The target is a histidine phosphatase family protein from Actinomycetota.

Target sequence: MELWLIRHALPVRIDGGAAPADPGLAAEGMEQADHLASWWAGFGADRVYSSPMRRAQDTARPLAAALDVEITTVASLREFDAHLPTYIPIEELRADPVAWQEAVDAWLSPEAEDSRQEFRRTVVATIDAIATDHRGERVAVVCHGGVINAYLSQVIDLPGTMFFEPAYTSVSRVLASDGYRQLVSLNETAHLGRLVLPSTAR
Starting antibody Fv, heavy and light, each chain numbered sequentially from its first residue: VH: EVQLQQSGPELVKPGASVKMSCKASGYSLIASEINWVKQSHGKSLEWIGRISFRSGNTFYNQKFKGKATLTVDKSSRTAHMELRSLTSADSALYFCVRVYSFQFIANEYWGQGTTVTVSS VL: DILLTQSPAILSVSPGERVSFSCRASQSVDDLLHWYQQRTNGSPRLVIKYAKRLQSGIPSRFSGSGSGTDFTLSINSVESEDIADYYCQQIKSSPWTFGGGTKLEIK

Folding the sequences together gives this model.
């Protein structure tokens, strides 16, 4: 079977201090989702799975409609920080030496490493179950940058769980069979044409 | 290490107001929110609201709008909750809770609680 | 508001027994559910976050399961230090709400 791991399109920005938020797509994000559907539906897929987050659902909807399939929502496809009030702009952290050191210490801590590995285990179990349920099929999975990194780092046997920044609506493809996973392609964005700028290559 | 020190017990009359404090010690306040929780007789827990030290932005449980007012003072590293128009129903133990969240870290630290007793 | 119903109100068990605490939500909260322990005269402390994730510093005999509307906190082999009240909390929808609690007693 073949997996299409898709990062959601550009969401509306939520300013800091707000309640935990589940933003939908920005206007540009809706255009990205339409481009994804127009290009990738032409190759055909049998199933569409999605994170429950609004930005993932909104991205999956045009693709699922073009494929004439229903969206299956799976809670464990949610991003690692789905409910955290972490909407502090990075520049504010950098401007406060104490806050910046605290953020660096938190990222490098054994607790953060354990949490990243726990998240990876959950994501791997989830996506492998999807692969097992759909032998011989092609399945789109609309999710998040952290989820894609967690799964693909397992597929290519990396010790870390974060190794690249998937572009909005990018497609990464994996061939899956019993006991075997092969990365076919990473971060495909041809459907965006010139919308894929150098910032997504970083 | 994070520590929250809440102000001492309050004995107040019906109709009065009370202002309690929650002093944070530890690393940075910029990434922290203070939540307030009421524990009533019979041990039920109710979320009152939260406030950001960084912005002063508040979000209230609708049940407590007009009853509770949350504020912060960055210079003293202290959050305050004021309860107004007190009744016997407001007699409870009130906790402040520091929530620190960054990337894969989500930690909570609870204060010791402030007892408010409203009596005639 | 999302109502959380905890049952039973009291659990009485012998040391070393397995115990399970039930929490039921009036509507789906996905996995956005926390479990707290509150010992007599103590503050609540987080035990399980996001339905299944063990909080740092909590003994491995504690575990959480469930999603949607039905959730369980389990202790594999109860110890005397586990005597406390246990609460569930949902963080899916504002206002965030707590269950009524379950008291654990040791025979």
């Amino acid at each position: 079977m073949e997996l299409w791991l898709i990062r959601h399109a550009l969401p509306v920005r939520i300013d800091g201090g707000a309640a935990p938020a589940d933003p939908g797509l920005a206007a540009e994000g809706m255009e990205q989702a339409d481009h994804l559907a127009s290009w990738w539906a032409g190759f055909g897929a049998d199933r569409v799975y999605s994170s429950p987050m609004r930005r993932a659902q909104d991205t999956a909807r045009p693709l699922a409609a073009a494929l004439d399939v229903e969206i299956t929502t799976v809670a464990s496809l949610r991003e690692f920080d789905a409910h955290l009030p972490t909407y502090i702009p990075i520049e504010e952290l950098r401007a406060d030496p104490v806050a910046w050191q605290e953020a660096v210490d938190a990222w490098l801590s054994p607790e953060a490493e354990d949490s990243r590995q726990e998240f990876r285990r959950t994501v791997v179990a989830t996506i492998d179950a999807i692969a097992t349920d759909h032998r011989g099929e092609r399945v789109a999975v609309v999710c998040h940058g952290g989820v894609i990194n967690a799964y693909l780092s397992q597929v290519i046997d990396l010790p870390g769980t974060m190794f690249f920044e998937p572009a909005y609506t990018s497609v990464s493809r994996v061939l899956a069979s019993d006991g075997y996973r092969q990365l076919v392609s990473l971060n495909e964005t041809a459907h965006l044409g010139r919308l894929v700028l150098p910032s997504t290559a970083r | 290490e994070v520590q929250l020190q809440q102000s001492g017990p309050e004995l107040v009359k019906p109709g009065a107001s009370v202002k309690m404090s929650c002093k944070a010690s530890g690393y940075s306040l910029i990434a922290s929110e203070i939540n307030w929780v009421k524990q009533s007789h019979g041990k039920s827990l109710e979320w009152i609201g939260r406030i950001s030290f960084r912005s002063g932005n508040t979000f209230y449980n609708q049940k407590f709008k007009g009853k509770a007012t949350l504020t912060v003072d960055k210079s003293s590293r202290t959050a305050h909750m004021e309860l107004r128009s007190l009744t016997s129903a407001d007699s409870a133990l009130y906790f402040c809770v520091r929530v620190y969240s960054f990337q894969f870290i989500a930690n909570e630290y609870w204060g010791q609680g402030t007892t408010v007793t409203v009596s005639s | 508001d999302i109502l959380l119903t905890q049952s039973p109100a009291i659990l009485s068990v012998s040391p070393g027994e397995r115990v399970s605490f039930s929490c039921r939500a009036s509507q789906s909260v996905d996995d956005l559910l926390h479990w707290y322990q509150q010992r007599t005269n103590g503050s609540p402390r987080l035990v399980i976050k996001y339905a299944k994730r063990l909080q740092s510093g909590i003994p491995s005999r504690f575990s959480g399961s469930g999603s949607g509307t039905d959730f369980t906190l389990s202790i594999n082999s109860v110890e005397s230090e586990d005597i406390a009240d246990y609460y569930c909390q949902q963080i899916k929808s504002s206002p965030w709400t707590f269950g009524g609690g379950t008291k654990l007693e040791i025979k």

Every structure here is modelled, and the calls of better or worse come from computed interface scores, not from measured binding.

The first variant makes one replacement in the starting sequence, Y to L at position 100 in heavy CDR3. It is expected to reduce affinity, so the starting sequence remains the parent sequence, meaning the best so far. Neither version is placed dependably against the target, so there are no contacts to compare. What can be said is chemical: leucine keeps some greasy bulk but gives up tyrosine's aromatic ring and hydroxyl, and that may be the cost.

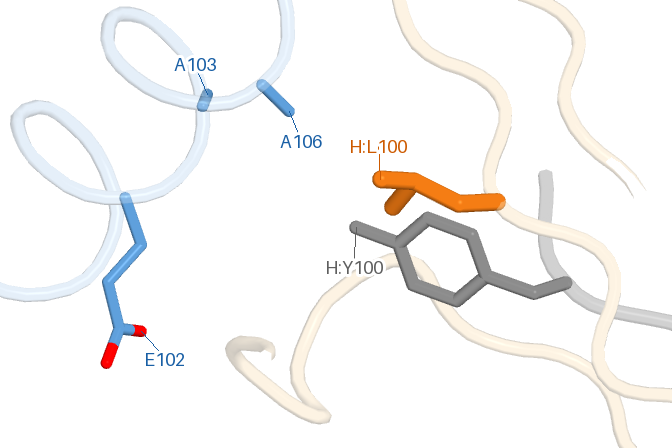
Y to L at heavy position 100, near target E102, A103 and A106; the old side chain is gray, the new one orange and the target's residues blue. Only one of the repeated predictions is pictured each time, with dashes for its possible hydrogen bonds; the discussion ignores those that don't recur across predictions.

Next come four replacements in the same heavy loop: S to E at position 101, Q to F at 103, F to W at 104 and N to R at 107. By the model, this variant is more likely to bind, and it becomes the parent sequence. It also gains a readable interface. Heavy E101 hydrogen-bonds to target H83 and rests against H83 and L84. Heavy F103 packs against F80, A106, W107 and M162, while heavy W104 covers F80, S115, R116 and F119. Heavy R107 forms a salt bridge with E111. Aromatic bulk over a largely greasy patch, plus a positive charge facing a negative one, plausibly suits this surface, but the four arrived together and none can be credited alone.

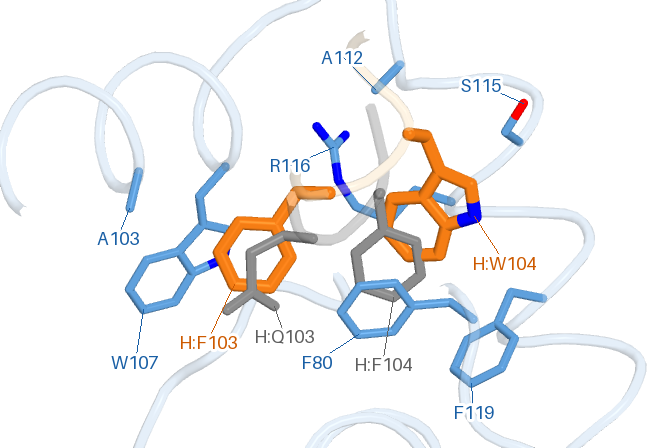
F to W at heavy position 104 and Q to F at 103, near target F80, A103, W107, A112, S115, R116 and F119.

Back at heavy position 100, the replacement is now Y to K. The model expects this to reduce affinity by a wide margin, and the parent sequence stands. In the parent, heavy Y100 packs on target E102 and its side chain hydrogen-bonds to that residue's backbone. With K100, the dependable placement is lost altogether. Lysine's charge is opposite to that of E102, so repulsion there is no explanation. Like leucine, though, lysine lacks the aromatic ring, which is probably what this spot misses.

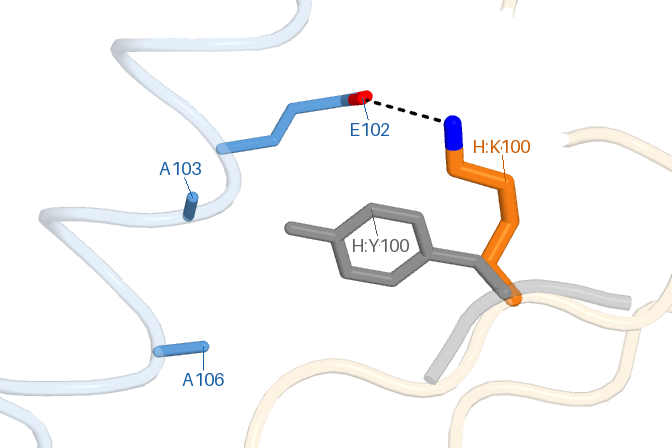
Y to K at heavy position 100, near target E102, A103 and A106.

Two replacements follow in the first two heavy CDRs: Y to W at position 27 and F to T at position 59. Predicted affinity is essentially unchanged, so the parent sequence is kept. Position 27 makes only marginal contact with target V98 and E102 either way. At 59, phenylalanine packs on A18, whereas the smaller threonine just grazes G17. Nearby, heavy R50 trades a hydrogen bond to the backbone of G17 for packing on G16. Contact at the edge of the interface may simply count for little.

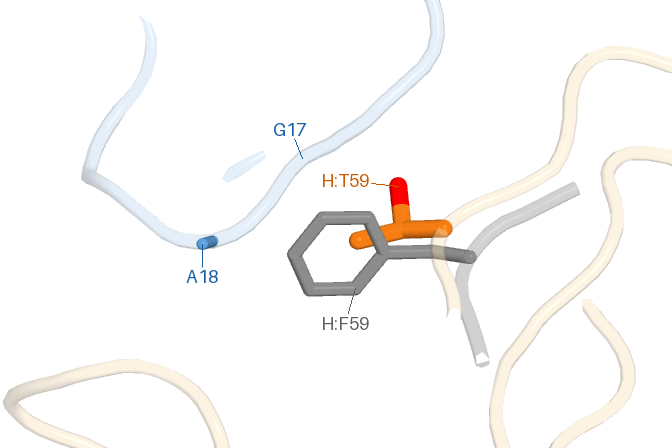
F to T at heavy position 59, near target G17 and A18.

The next variant carries F to A at heavy position 103, W to L at heavy 104, R to E at heavy 107 and L to F at light 54. The model sees no real difference in affinity, and the parent sequence is not replaced. That is surprising on paper. Heavy A103 keeps A106 and W107 but loses F80 and M162, L104 loses F119, and E107 puts a negative charge near target E111 where there was a salt bridge. Light 54 only brushes E111 before and after. Heavy I30 gains packing on A99 and light L32 on H83, which might compensate, but the contacts don't settle it.

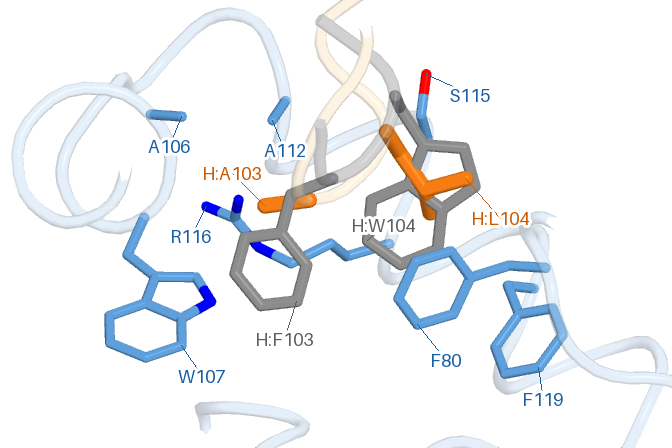
W to L at heavy position 104 and F to A at 103, near target F80, A106, W107, A112, S115, R116 and F119.

Now a single replacement in heavy CDR3, I to V at position 105. This variant is expected to enhance affinity and takes over as the parent sequence. Isoleucine touches target A106, S109, E111 and A112; valine, one carbon smaller, keeps only A106 and E111. Meanwhile light L32 gains packing on H83, and light R53 gains a hydrogen bond to S115. The slimmer side chain may let the surroundings settle better, even though it makes fewer contacts of its own.

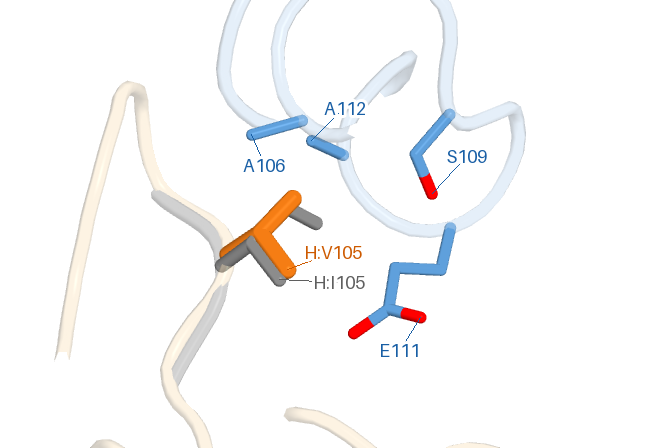
I to V at heavy position 105, near target A106, S109, E111 and A112.

In heavy CDR2, S becomes R at position 52. By the model, this variant is far less likely to bind, and the parent sequence is unchanged. The new arginine does form a salt bridge with target D15, which serine only packs against. But heavy R54 loses its own salt bridge with D15, heavy E33 its hydrogen bond to the backbone of G16, and heavy R50 its packing on P85. Heavy W104 picks up W107. A likely reading is that so large a side chain disturbs its neighbours more than its charge repays.

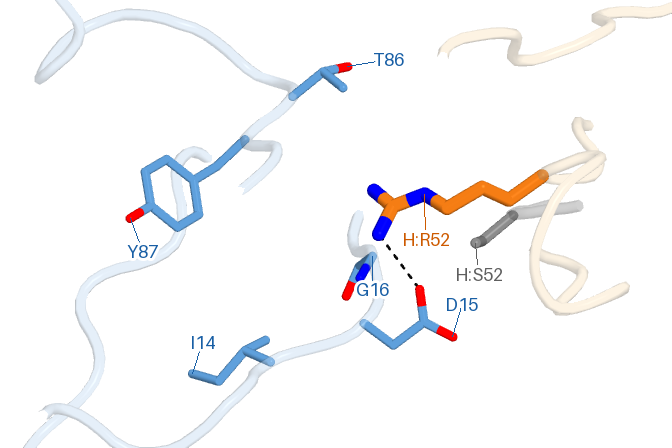
S to R at heavy position 52, near target I14, D15, G16, T86 and Y87.

One replacement in each chain comes next: I to L at heavy position 30, in CDR1, and S to L at light position 93, in CDR3. Together they are expected to enhance affinity, and the pair is carried forward in a new parent sequence. Heavy 30 shifts from target E92 and D96 to L93 and D96, so leucine finds a greasy partner. Light L93 lies loosely by A19 and P20, where serine had no steady contact. Light R53 gains a salt bridge with E118, and light S94 a backbone-to-backbone hydrogen bond with A19, while heavy S55 stops packing on D15. The two replacements can't be separated.

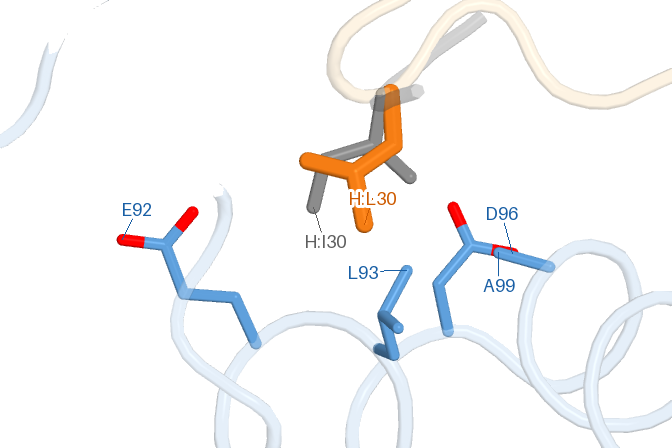
I to L at heavy position 30, near target E92, L93, D96 and A99.

Four replacements are combined here: S to N at heavy position 28, R to W at heavy 98, I to P at light 91 and S to V at light 94. The model expects a large drop in affinity, and the parent sequence holds. In that parent, heavy S28 hydrogen-bonds to target D96 and packs on V98 and A99, heavy R98 pairs with E102, light I91 lightly touches H83, and light S94 hydrogen-bonds to A19. None of this survives in a trustworthy pose. Tryptophan cannot replace arginine's salt bridge, a plausible part of the loss, though blame can't be divided.

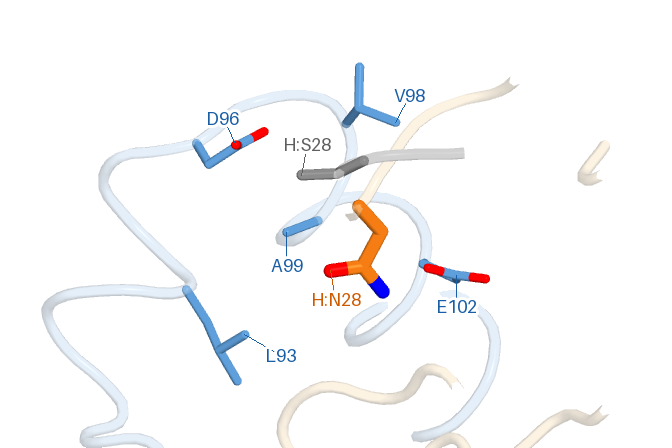
S to N at heavy position 28, with the variant laid onto the earlier design's pose, near target L93, D96, V98, A99 and E102.

Heavy position 28 changes again, S to R, alongside K to Y at light position 92. This variant too is much less likely to bind, by the model, and the parent sequence remains. Arginine ought to like the negative charge of target D96, yet the confident placement disappears. Its size, in a spot where serine sits close to V98 and A99, is one possible reason. Light K92 makes only faint contact with A19 and P20, but its replacement can't be ruled out as a contributor.

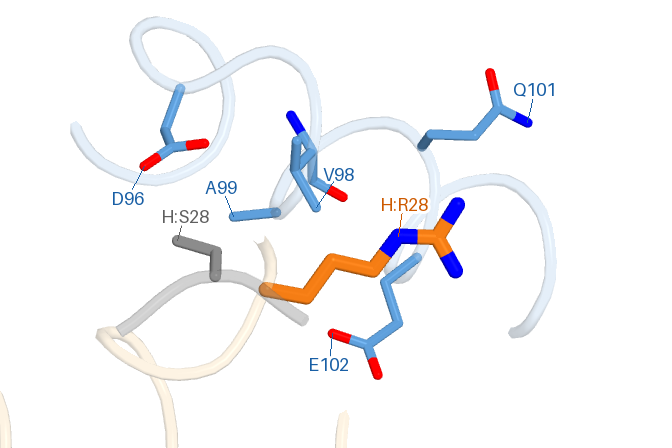
S to R at heavy position 28, with the variant laid onto the earlier design's pose, near target D96, V98, A99, Q101 and E102.

At heavy position 54, in CDR2, R is replaced by D. The variant is expected to enhance affinity and becomes the parent sequence. Arginine pairs with target D15 but sits near the like-charged R13; aspartate does the reverse, pairing with R13 near D15. One attraction and one repulsion are exchanged for another such set, so charge alone doesn't account for the gain. Heavy L30 also reaches I88, while light Y50 loses its contacts with H83.

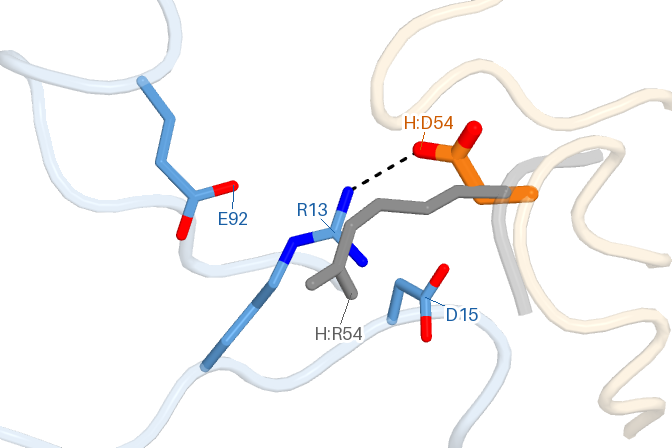
R to D at heavy position 54, near target R13, D15 and E92.

Two more replacements: A to L at heavy position 31, in CDR1, and K to R at light position 92. Predicted affinity goes down, and the parent sequence is retained. The listed contacts hardly explain it. Heavy 31 packs on target I88 either way, light 92 still only skims A19 and P20, and light Y50 even recovers H83. Leucine's extra bulk may be a poor fit beside I88, but that is a guess.

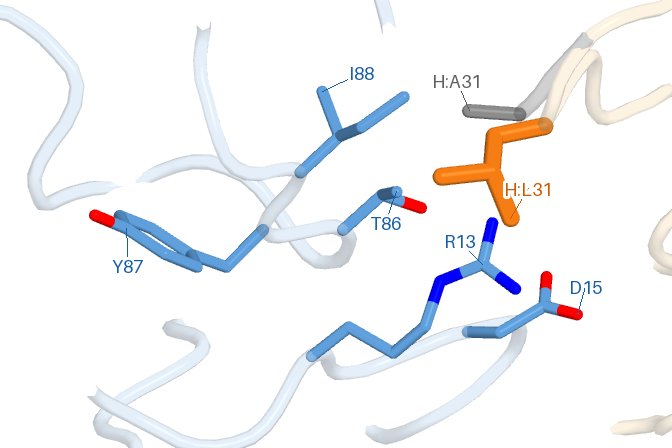
A to L at heavy position 31, near target R13, D15, T86, Y87 and I88.

This variant combines S to T at heavy position 28, L to P at heavy 30, S to G at heavy 55 and L to V at light 32. It is expected to reduce affinity severely, leaving the parent sequence in place. The parent's contacts are S28 with target D96, V98 and A99; L30 with I88, L93 and D96; S55 hydrogen-bonded to D15; and light L32 on H83. No reliable pose remains. Glycine has no side chain to bond D15, and proline stiffens the backbone, so either could hurt, but the group can't be untangled.

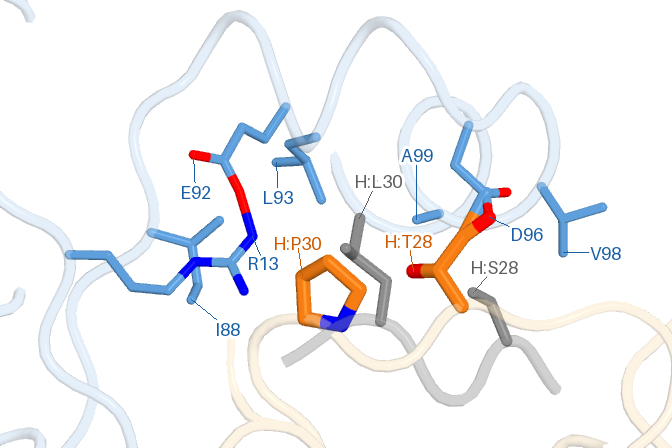
L to P at heavy position 30 and S to T at 28, near target R13, I88, E92, L93, D96, V98 and A99.

Heavy position 55 is then changed alone, S to T. By the model this variant is less likely to bind, so the parent sequence stays. Threonine keeps the hydrogen bond to target D15. What disappears lies elsewhere: heavy N57 to the backbone of D15, heavy F102 on W107, and light S94 to the backbone of A19. Threonine's additional methyl group may need room that isn't there.

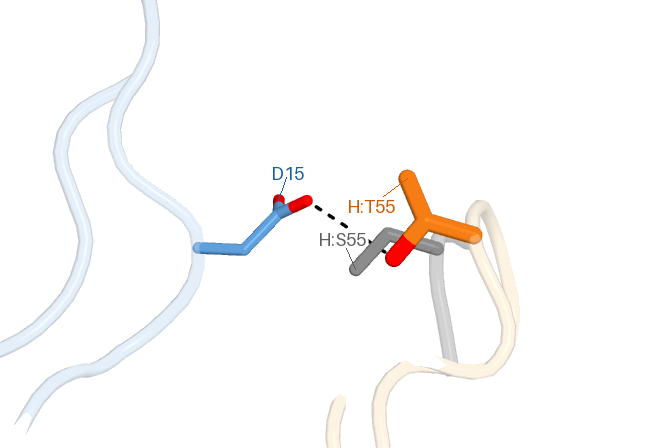
S to T at heavy position 55, near target D15.

The next set is S to W at heavy position 28, F to R at heavy 103, L to I at light 32 and I to V at light 91. Predicted affinity falls sharply, and the parent sequence is not displaced. Its heavy F103 packs on target F80, W107, R116 and M162, and its S28 contacts D96, V98 and A99; the variant has no dependable pose to show what replaces them. Arginine at 103 would bring a positive charge towards R116, a plausible problem, but not an isolated one.

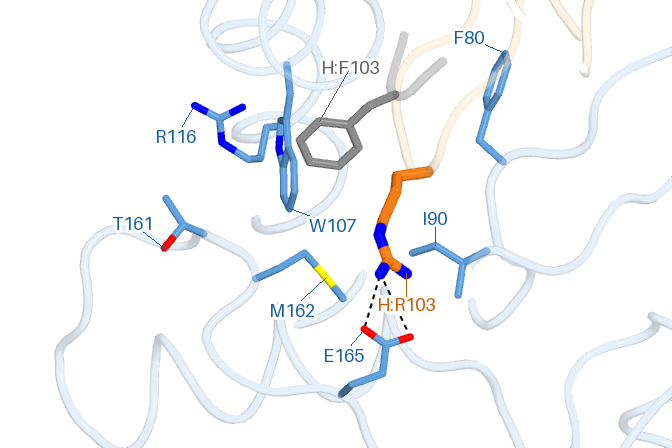
F to R at heavy position 103, near target F80, I90, W107, R116, T161, M162 and E165.

The overall best is therefore the parent sequence that dates from R to D at heavy position 54. It is predicted to be far better than the starting sequence, with a confident modelled interface.

Final sequence, heavy and light: VH: EVQLQQSGPELVKPGASVKMSCKASGYSLLASEINWVKQSHGKSLEWIGRISFDSGNTFYNQKFKGKATLTVDKSSRTAHMELRSLTSADSALYFCVRVYEFFWVAREYWGQGTTVTVSS VL: DILLTQSPAILSVSPGERVSFSCRASQSVDDLLHWYQQRTNGSPRLVIKYAKRLQSGIPSRFSGSGSGTDFTLSINSVESEDIADYYCQQIKLSPWTFGGGTKLEIK

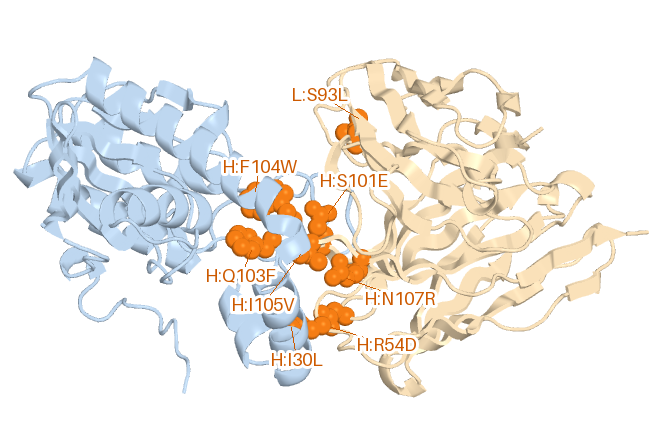
The whole final complex, with the target pale blue, the binder pale orange and the side chains that differ from the start shown as orange spheres.

So what does this target want, as far as the predictions go? They favor a heavy CDR3 that does most of the work. Keep Y at 100, since both L and K cost predicted affinity. F102, F103 and W104 supply aromatic bulk around target F80, W107 and F119, though smaller residues at 103 and 104 were tolerated in one combined variant. V is favored over I at 105. R98 and R107 face E102 and E111, but the charge at 107 looks negotiable.

In heavy CDR1 and CDR2, the predictions favor small polar residues: S at 28, 52 and 55, around D96 and D15. R at 52 and T at 55 each did worse alone; N, R, T and W at 28 failed only in company, so that lesson is less certain. L at 30 suits the greasy side of I88 and L93, and D at 54 pairs with R13. On the light chain, R53 near S115 and E118, and S94 by A19, look worth keeping. Above all, avoid adding bulk next to D15, and don't assume that a new salt bridge pays for the contacts it disturbs.